# Editing a nanobody against a bacterial transcriptional regulator

The target is a bacterial transcriptional regulator, possibly one domain of it: MPRATVILREKVIDEEGNIVELTIWRVPVTSRAAEGVRYRLAFVRAGETTPAVLYDNHHPKGPHRHIEGVEEPYPFRGVDKLLVDFQADMRRIKGAGR

The starting nanobody, numbered sequentially along its chain: QVQLQESGGGLVQAGGSLTLSCAVSGLPLFPLAEGWFRQAPGKEREFVAAIKWLLEVTYYTDSVKGRFTISRDNAKNTVFLQMNSLKPEDTAVYYCAAERPGTSGSVSDPSSYDYWGQGTQVTVSS

All structures and binding outcomes here are computational predictions, and none has been measured.

## P101->R and T103->E

In the binder's CDR3, P101 grazes target I7 and L8, while T103 has no stable contact. Predicted affinity increases, and this mutant becomes the parent sequence.

R101 still only grazes those residues, but E103 forms a salt bridge with target R9, and binder K52 gains one with target E10. Better charge pairing may explain the gain, though neither edit is tested alone.

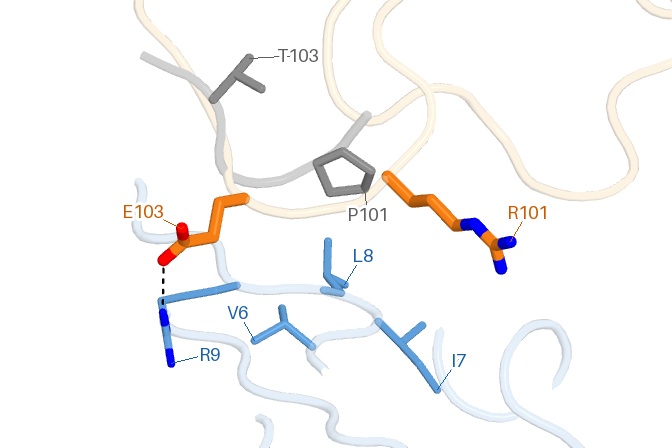
P101->R and T103->E, with old side chains in gray, new ones in orange, and target V6, I7, L8 and R9 in blue. Each close-up shows one of several predicted models, with close polar atoms joined by dashes; the discussion ignores those that don't recur across predictions.

## E34->M and E99->R

Neither binder glutamate, E34 in CDR1 or E99 in CDR3, has a steady partner on the target. Predicted affinity is essentially unchanged, so the parent sequence stays.

M34 remains out of contact, while R99 pairs with target E10. An added salt bridge need not pay off, perhaps because both charges must shed water to form it.

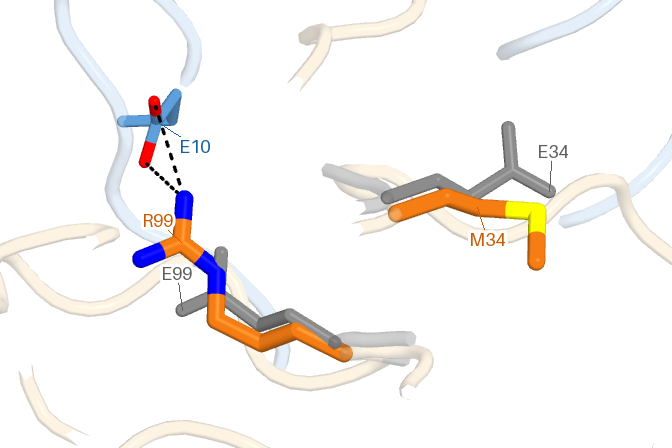
E99->R and E34->M, shown with target E10.

## L32->Y and W53->Y

Binder L32 rests against target L8. W53, in CDR2, lies against target L83 and Q87 and hydrogen-bonds to the latter. Predicted affinity decreases sharply, and both edits are dropped.

The mutant cannot be placed reliably on the target, leaving no contacts to inspect. A rigid ring may fit poorly at position 32, but either tyrosine could be responsible.

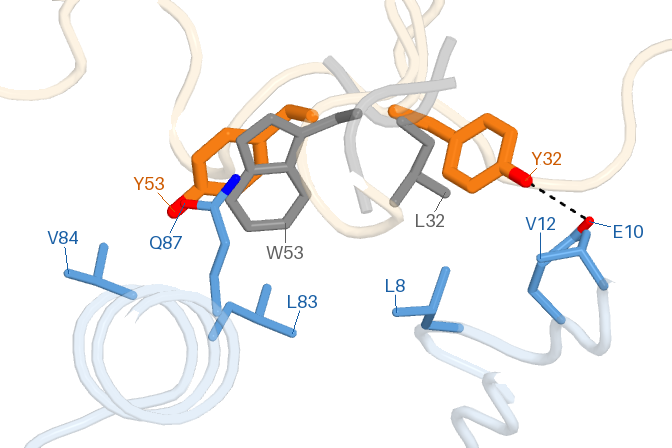
W53->Y and L32->Y, shown with target L8, E10, V12, L83, V84 and Q87.

## P31->I, E56->G and R100->H

Binder E56, in CDR2, forms a salt bridge with target R91, while P31 in CDR1 and R100 in CDR3 make no lasting contacts. Together the edits are expected to enhance affinity, and all three join the parent sequence.

I31 and G56 have no steady partners, but H100 hydrogen-bonds to target D80. Binder F30 also settles against target L83, and binder L32 and K52 against target E10. These gains plausibly outweigh the lost salt bridge and some lost contacts at binder W53.

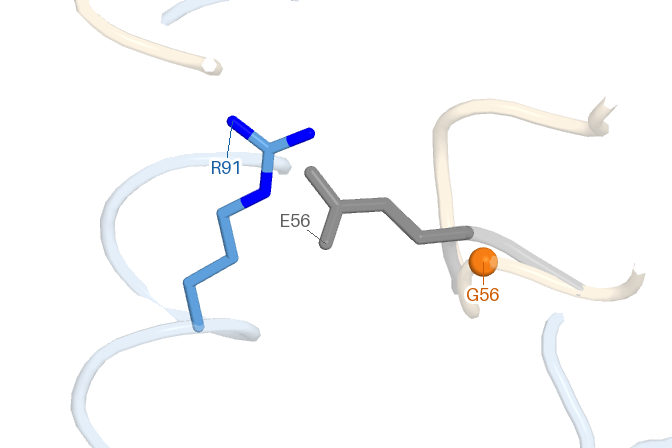
E56->G, shown with target R91.

## V57->R, G102->E and E103->L

Binder V57, in CDR2, sits against target V12 and D14. In CDR3, G102 makes backbone-to-backbone hydrogen bonds with target I7 and R9, and E103 touches target V6. The mutant is expected to reduce affinity greatly and is discarded.

No dependable bound structure emerges. One possibility is that a side chain at position 102 disrupts pairing with the target strand, although the other edits also alter charge at the interface.

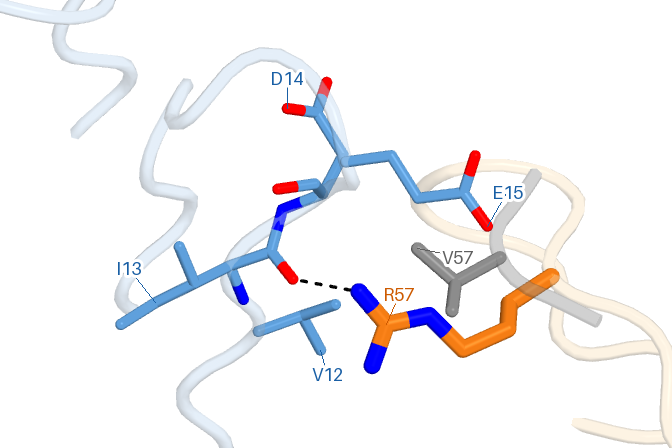
V57->R, shown with target V12, I13, D14 and E15.

## G102->D and S104->T

Binder G102 pairs with the backbone of target I7 and R9. Nearby, binder S104 hydrogen-bonds to target E10 and the R9 backbone. Predicted affinity decreases, and the parent sequence is retained.

D102 only brushes target L8, and T104 has no stable contact. The lost backbone pairing is the likely cost: glycine allows conformations that other residues resist, and threonine adds a branch close to the main chain.

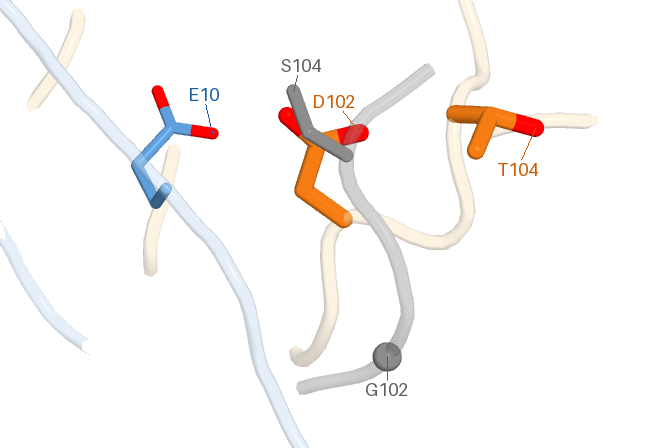
G102->D and S104->T with target E10, the old binder overlaid on the new pose.

## F30->I and E103->D

Binder F30, in CDR1, leans on target helix residues L83 and Q87, while binder E103 touches target V6. This pair is expected to reduce affinity and is not kept.

I30 retains the helix contacts and adds target V84, and D103 forms a salt bridge with target R9. Those contacts do not explain the decline, which may instead reflect binder L32 and S104 fitting less closely against target E10.

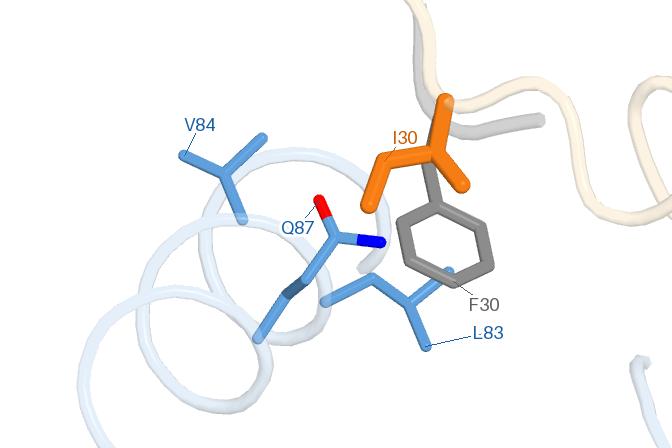
F30->I, shown with target L83, V84 and Q87.

## L32->W and S104->D

Binder L32 nestles against target L8 and E10, and binder S104 bonds to target E10 and the R9 backbone. A large decrease in predicted affinity follows, leaving the parent sequence as it is.

The model finds no convincing binding arrangement. As with tyrosine, a bulky ring at position 32 may crowd the target strand, but this mutant cannot separate that from the aspartate's effect.

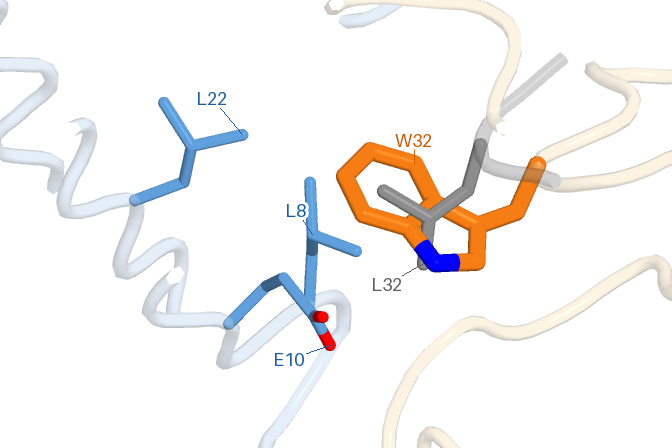
L32->W, shown with target L8, E10 and L22.

## E99->R and R101->M

In the binder's CDR3, E99 has no steady partner. R101 touches target V79 and forms a salt bridge with target D80, but also lies near the positive target R26. Predicted affinity increases, and both edits are carried forward.

M101 fits against target I7, L8, V79 and L83, while R99 only skims target R9 and E10. A flexible, nonpolar side chain probably suits this greasy patch between strand and helix, and it removes a charge repulsion. R99 may contribute too.

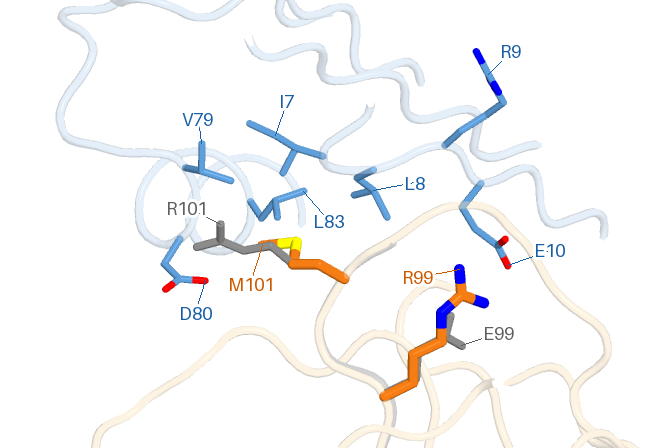
R101->M and E99->R, shown with target I7, L8, R9, E10, V79, D80 and L83.

## L32->I, W53->N and S104->D

At this point binder L32 touches target E10, binder W53 rests on target Q87, and binder S104 bonds to target R9 and E10. The combination is expected to enhance affinity and becomes the parent sequence.

I32 reaches target L8 as well as E10, and N53 hydrogen-bonds to target Q87 and R91. D104 preserves the backbone bond to target R9, despite sitting near the like-charged E10. Binder R99 now pairs with that glutamate, possibly easing the repulsion. The added polar bonds and packing probably share the credit. Since aspartate is tolerated here, tryptophan looks the likelier problem in the L32->W mutant.

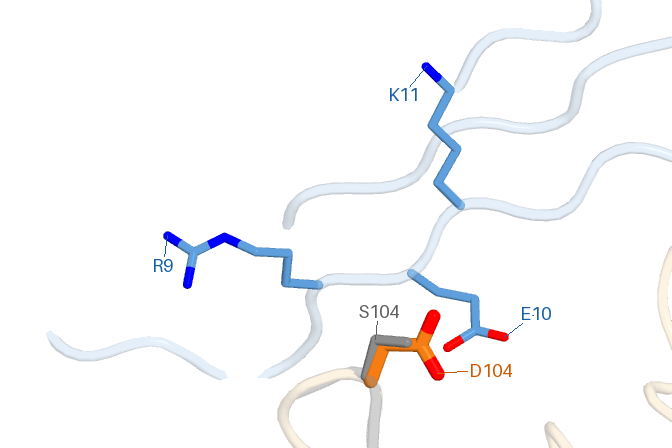
S104->D, shown with target R9, E10 and K11.

## N53->V and P110->E

Binder N53 hydrogen-bonds to target Q87 and R91, whereas P110 in CDR3 has no regular contact. Predicted affinity holds about level, and the edits are not adopted.

V53 makes only glancing contact with those two residues, and E110 finds no partner. Losing the hydrogen bonds costs surprisingly little, which suggests that they are not essential.

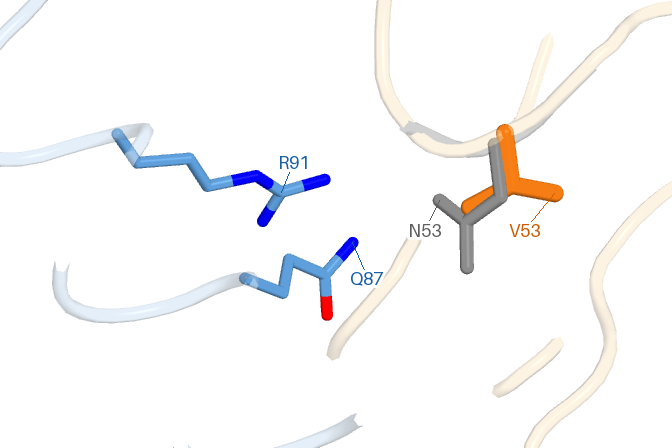
N53->V, shown with target Q87 and R91.

## I32->M and H100->Q

Binder I32 lies against target L8 and E10, and binder H100 hydrogen-bonds to target D80. With these edits predicted affinity decreases, so neither is kept.

M32 touches the same residues, but Q100 lets go of target D80, and the backbone bond from binder F30 to that aspartate also disappears. Binder N53 loses its bond to target Q87 as well. Looser anchoring on the helix is a reasonable explanation.

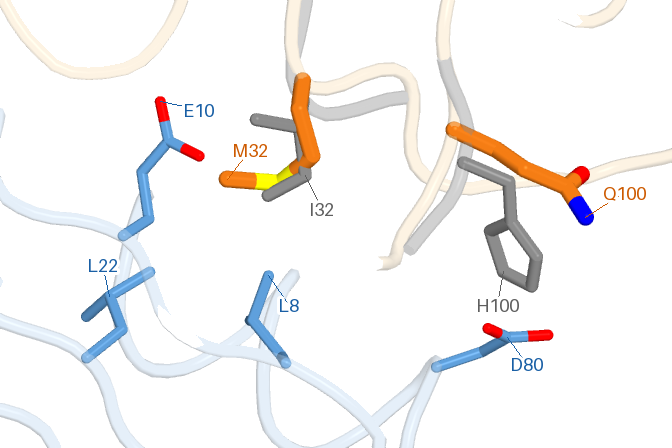
I32->M and H100->Q, shown with target L8, E10, L22 and D80.

## N53->K and D104->T

Binder N53 bonds to target Q87 and R91, while binder D104 pairs with the backbone of target R9 and touches E10. Predicted affinity decreases steeply, and the parent sequence stands.

The complex is too uncertain to read contacts from. Lysine may be repelled by target R91, and threonine at 104 again accompanies a loss, so both edits are suspects.

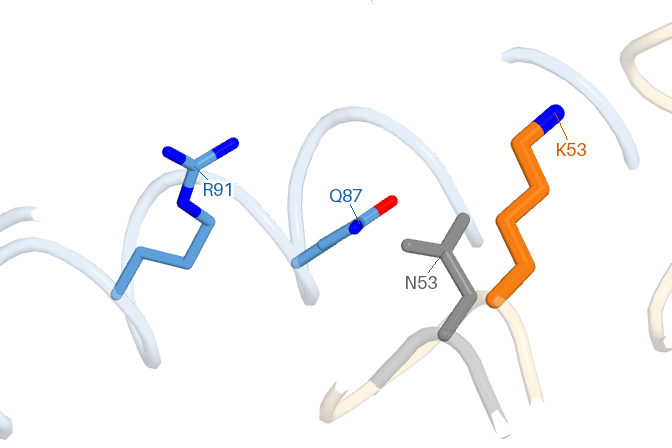
N53->K, shown with target Q87 and R91.

## G102->S and E103->T

Binder G102 pairs with the backbone of target I7 and R9. Binder E103 touches target V6 and forms a salt bridge with R9. The edits are expected to reduce affinity and are set aside.

T103 contacts target V6, I7 and L8, but the salt bridge is gone. S102 loses the backbone bonds and merely grazes target L8. This echoes G102->D, suggesting that even a small side chain disturbs the strand pairing.

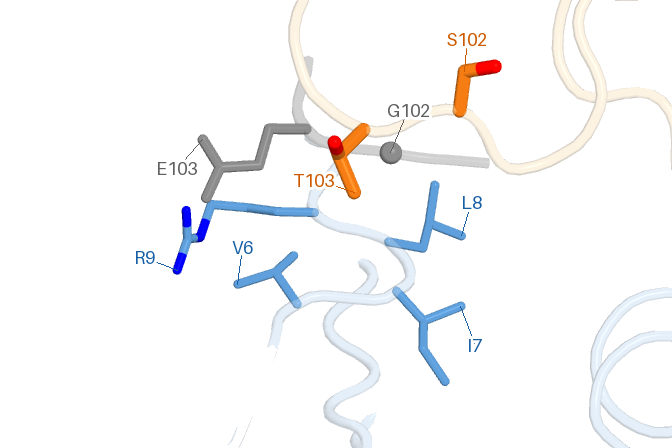
E103->T and G102->S, shown with target V6, I7, L8 and R9.

## I32->R and D104->E

Binder I32 contacts target L8 and E10, and binder D104 holds the target R9 backbone beside E10. There is little change in predicted affinity, and the parent sequence remains.

R32 keeps the packing and adds a salt bridge with target E10 and a bond to the R9 backbone. E104 keeps the backbone pairing and also bonds to target K11. Losses along the helix, and binder R72 approaching the like-charged target R91, may cancel these gains.

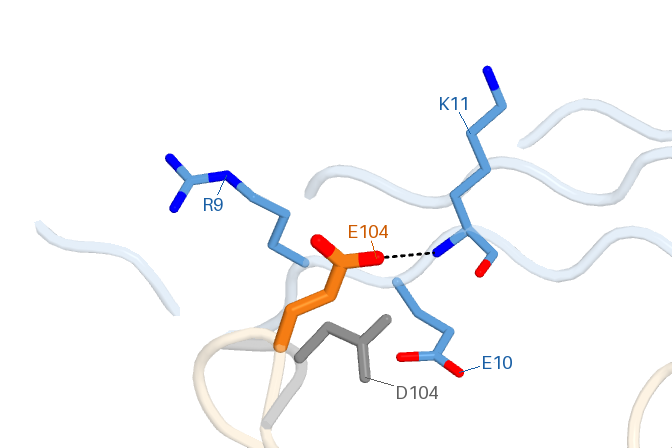
D104->E, shown with target R9, E10 and K11.

## F30->Y and L54->F

Binder F30 covers target D80, L83, V84 and Q87. In CDR2, L54 sits among target V20, L22, F86, Q87 and M90. Affinity is predicted to stay about the same, and neither edit is taken up.

Y30 adds a hydrogen bond to target Q87, and F54 additionally reaches target L83. Meanwhile, binder L55 trades target M90 for N18. The larger side chains seem to fit without offering a net benefit.

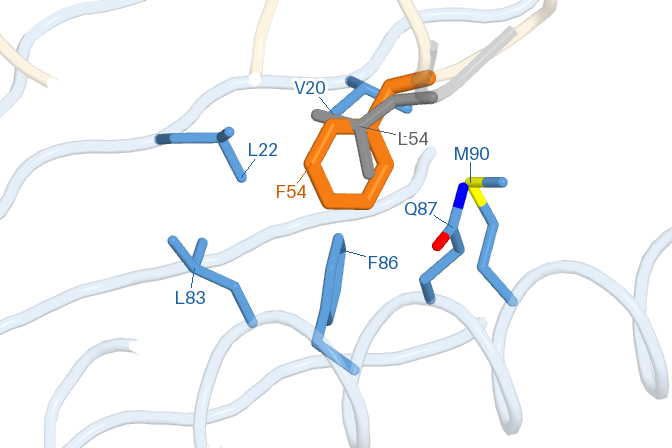
L54->F, shown with target V20, L22, L83, F86, Q87 and M90.

## The final design and what the predictions favor

The best design overall is: QVQLQESGGGLVQAGGSLTLSCAVSGLPLFIIAEGWFRQAPGKEREFVAAIKNLLGVTYYTDSVKGRFTISRDNAKNTVFLQMNSLKPEDTAVYYCAARHMGEDGSVSDPSSYDYWGQGTQVTVSS

It carries P31->I, L32->I, W53->N, E56->G, E99->R, R100->H, P101->M, T103->E and S104->D. Its predicted affinity is far higher than the starting nanobody's, with moderate confidence in the modelled interface.

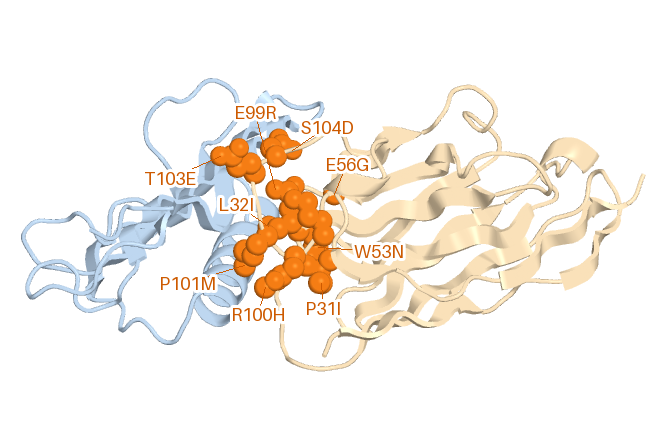
The whole final complex, with the target in pale blue, the binder in pale orange and side chains that differ from the start as orange spheres.

The predictions favor a CDR3 that pairs with the target strand at I7 and R9, using glycine at 102 and serine, aspartate or glutamate at 104. They also favor nonpolar cover across strand and helix: binder M101 on target I7, L8, V79 and L83, binder I32 on target L8, binder L54 and L55 around target V20 and M90, and an aromatic residue at binder position 30.

Around that core, the favored polar partners are binder E103 for target R9, binder K52 and R99 for target E10, and binder H100 for target D80. A small neutral residue at binder position 53 suits target Q87 and R91.

The predictions argue against side chains at binder position 102, large rings at 32, threonine at 104 and lysine at 53. Each of these appears only alongside other edits, so the individual warnings remain inferences.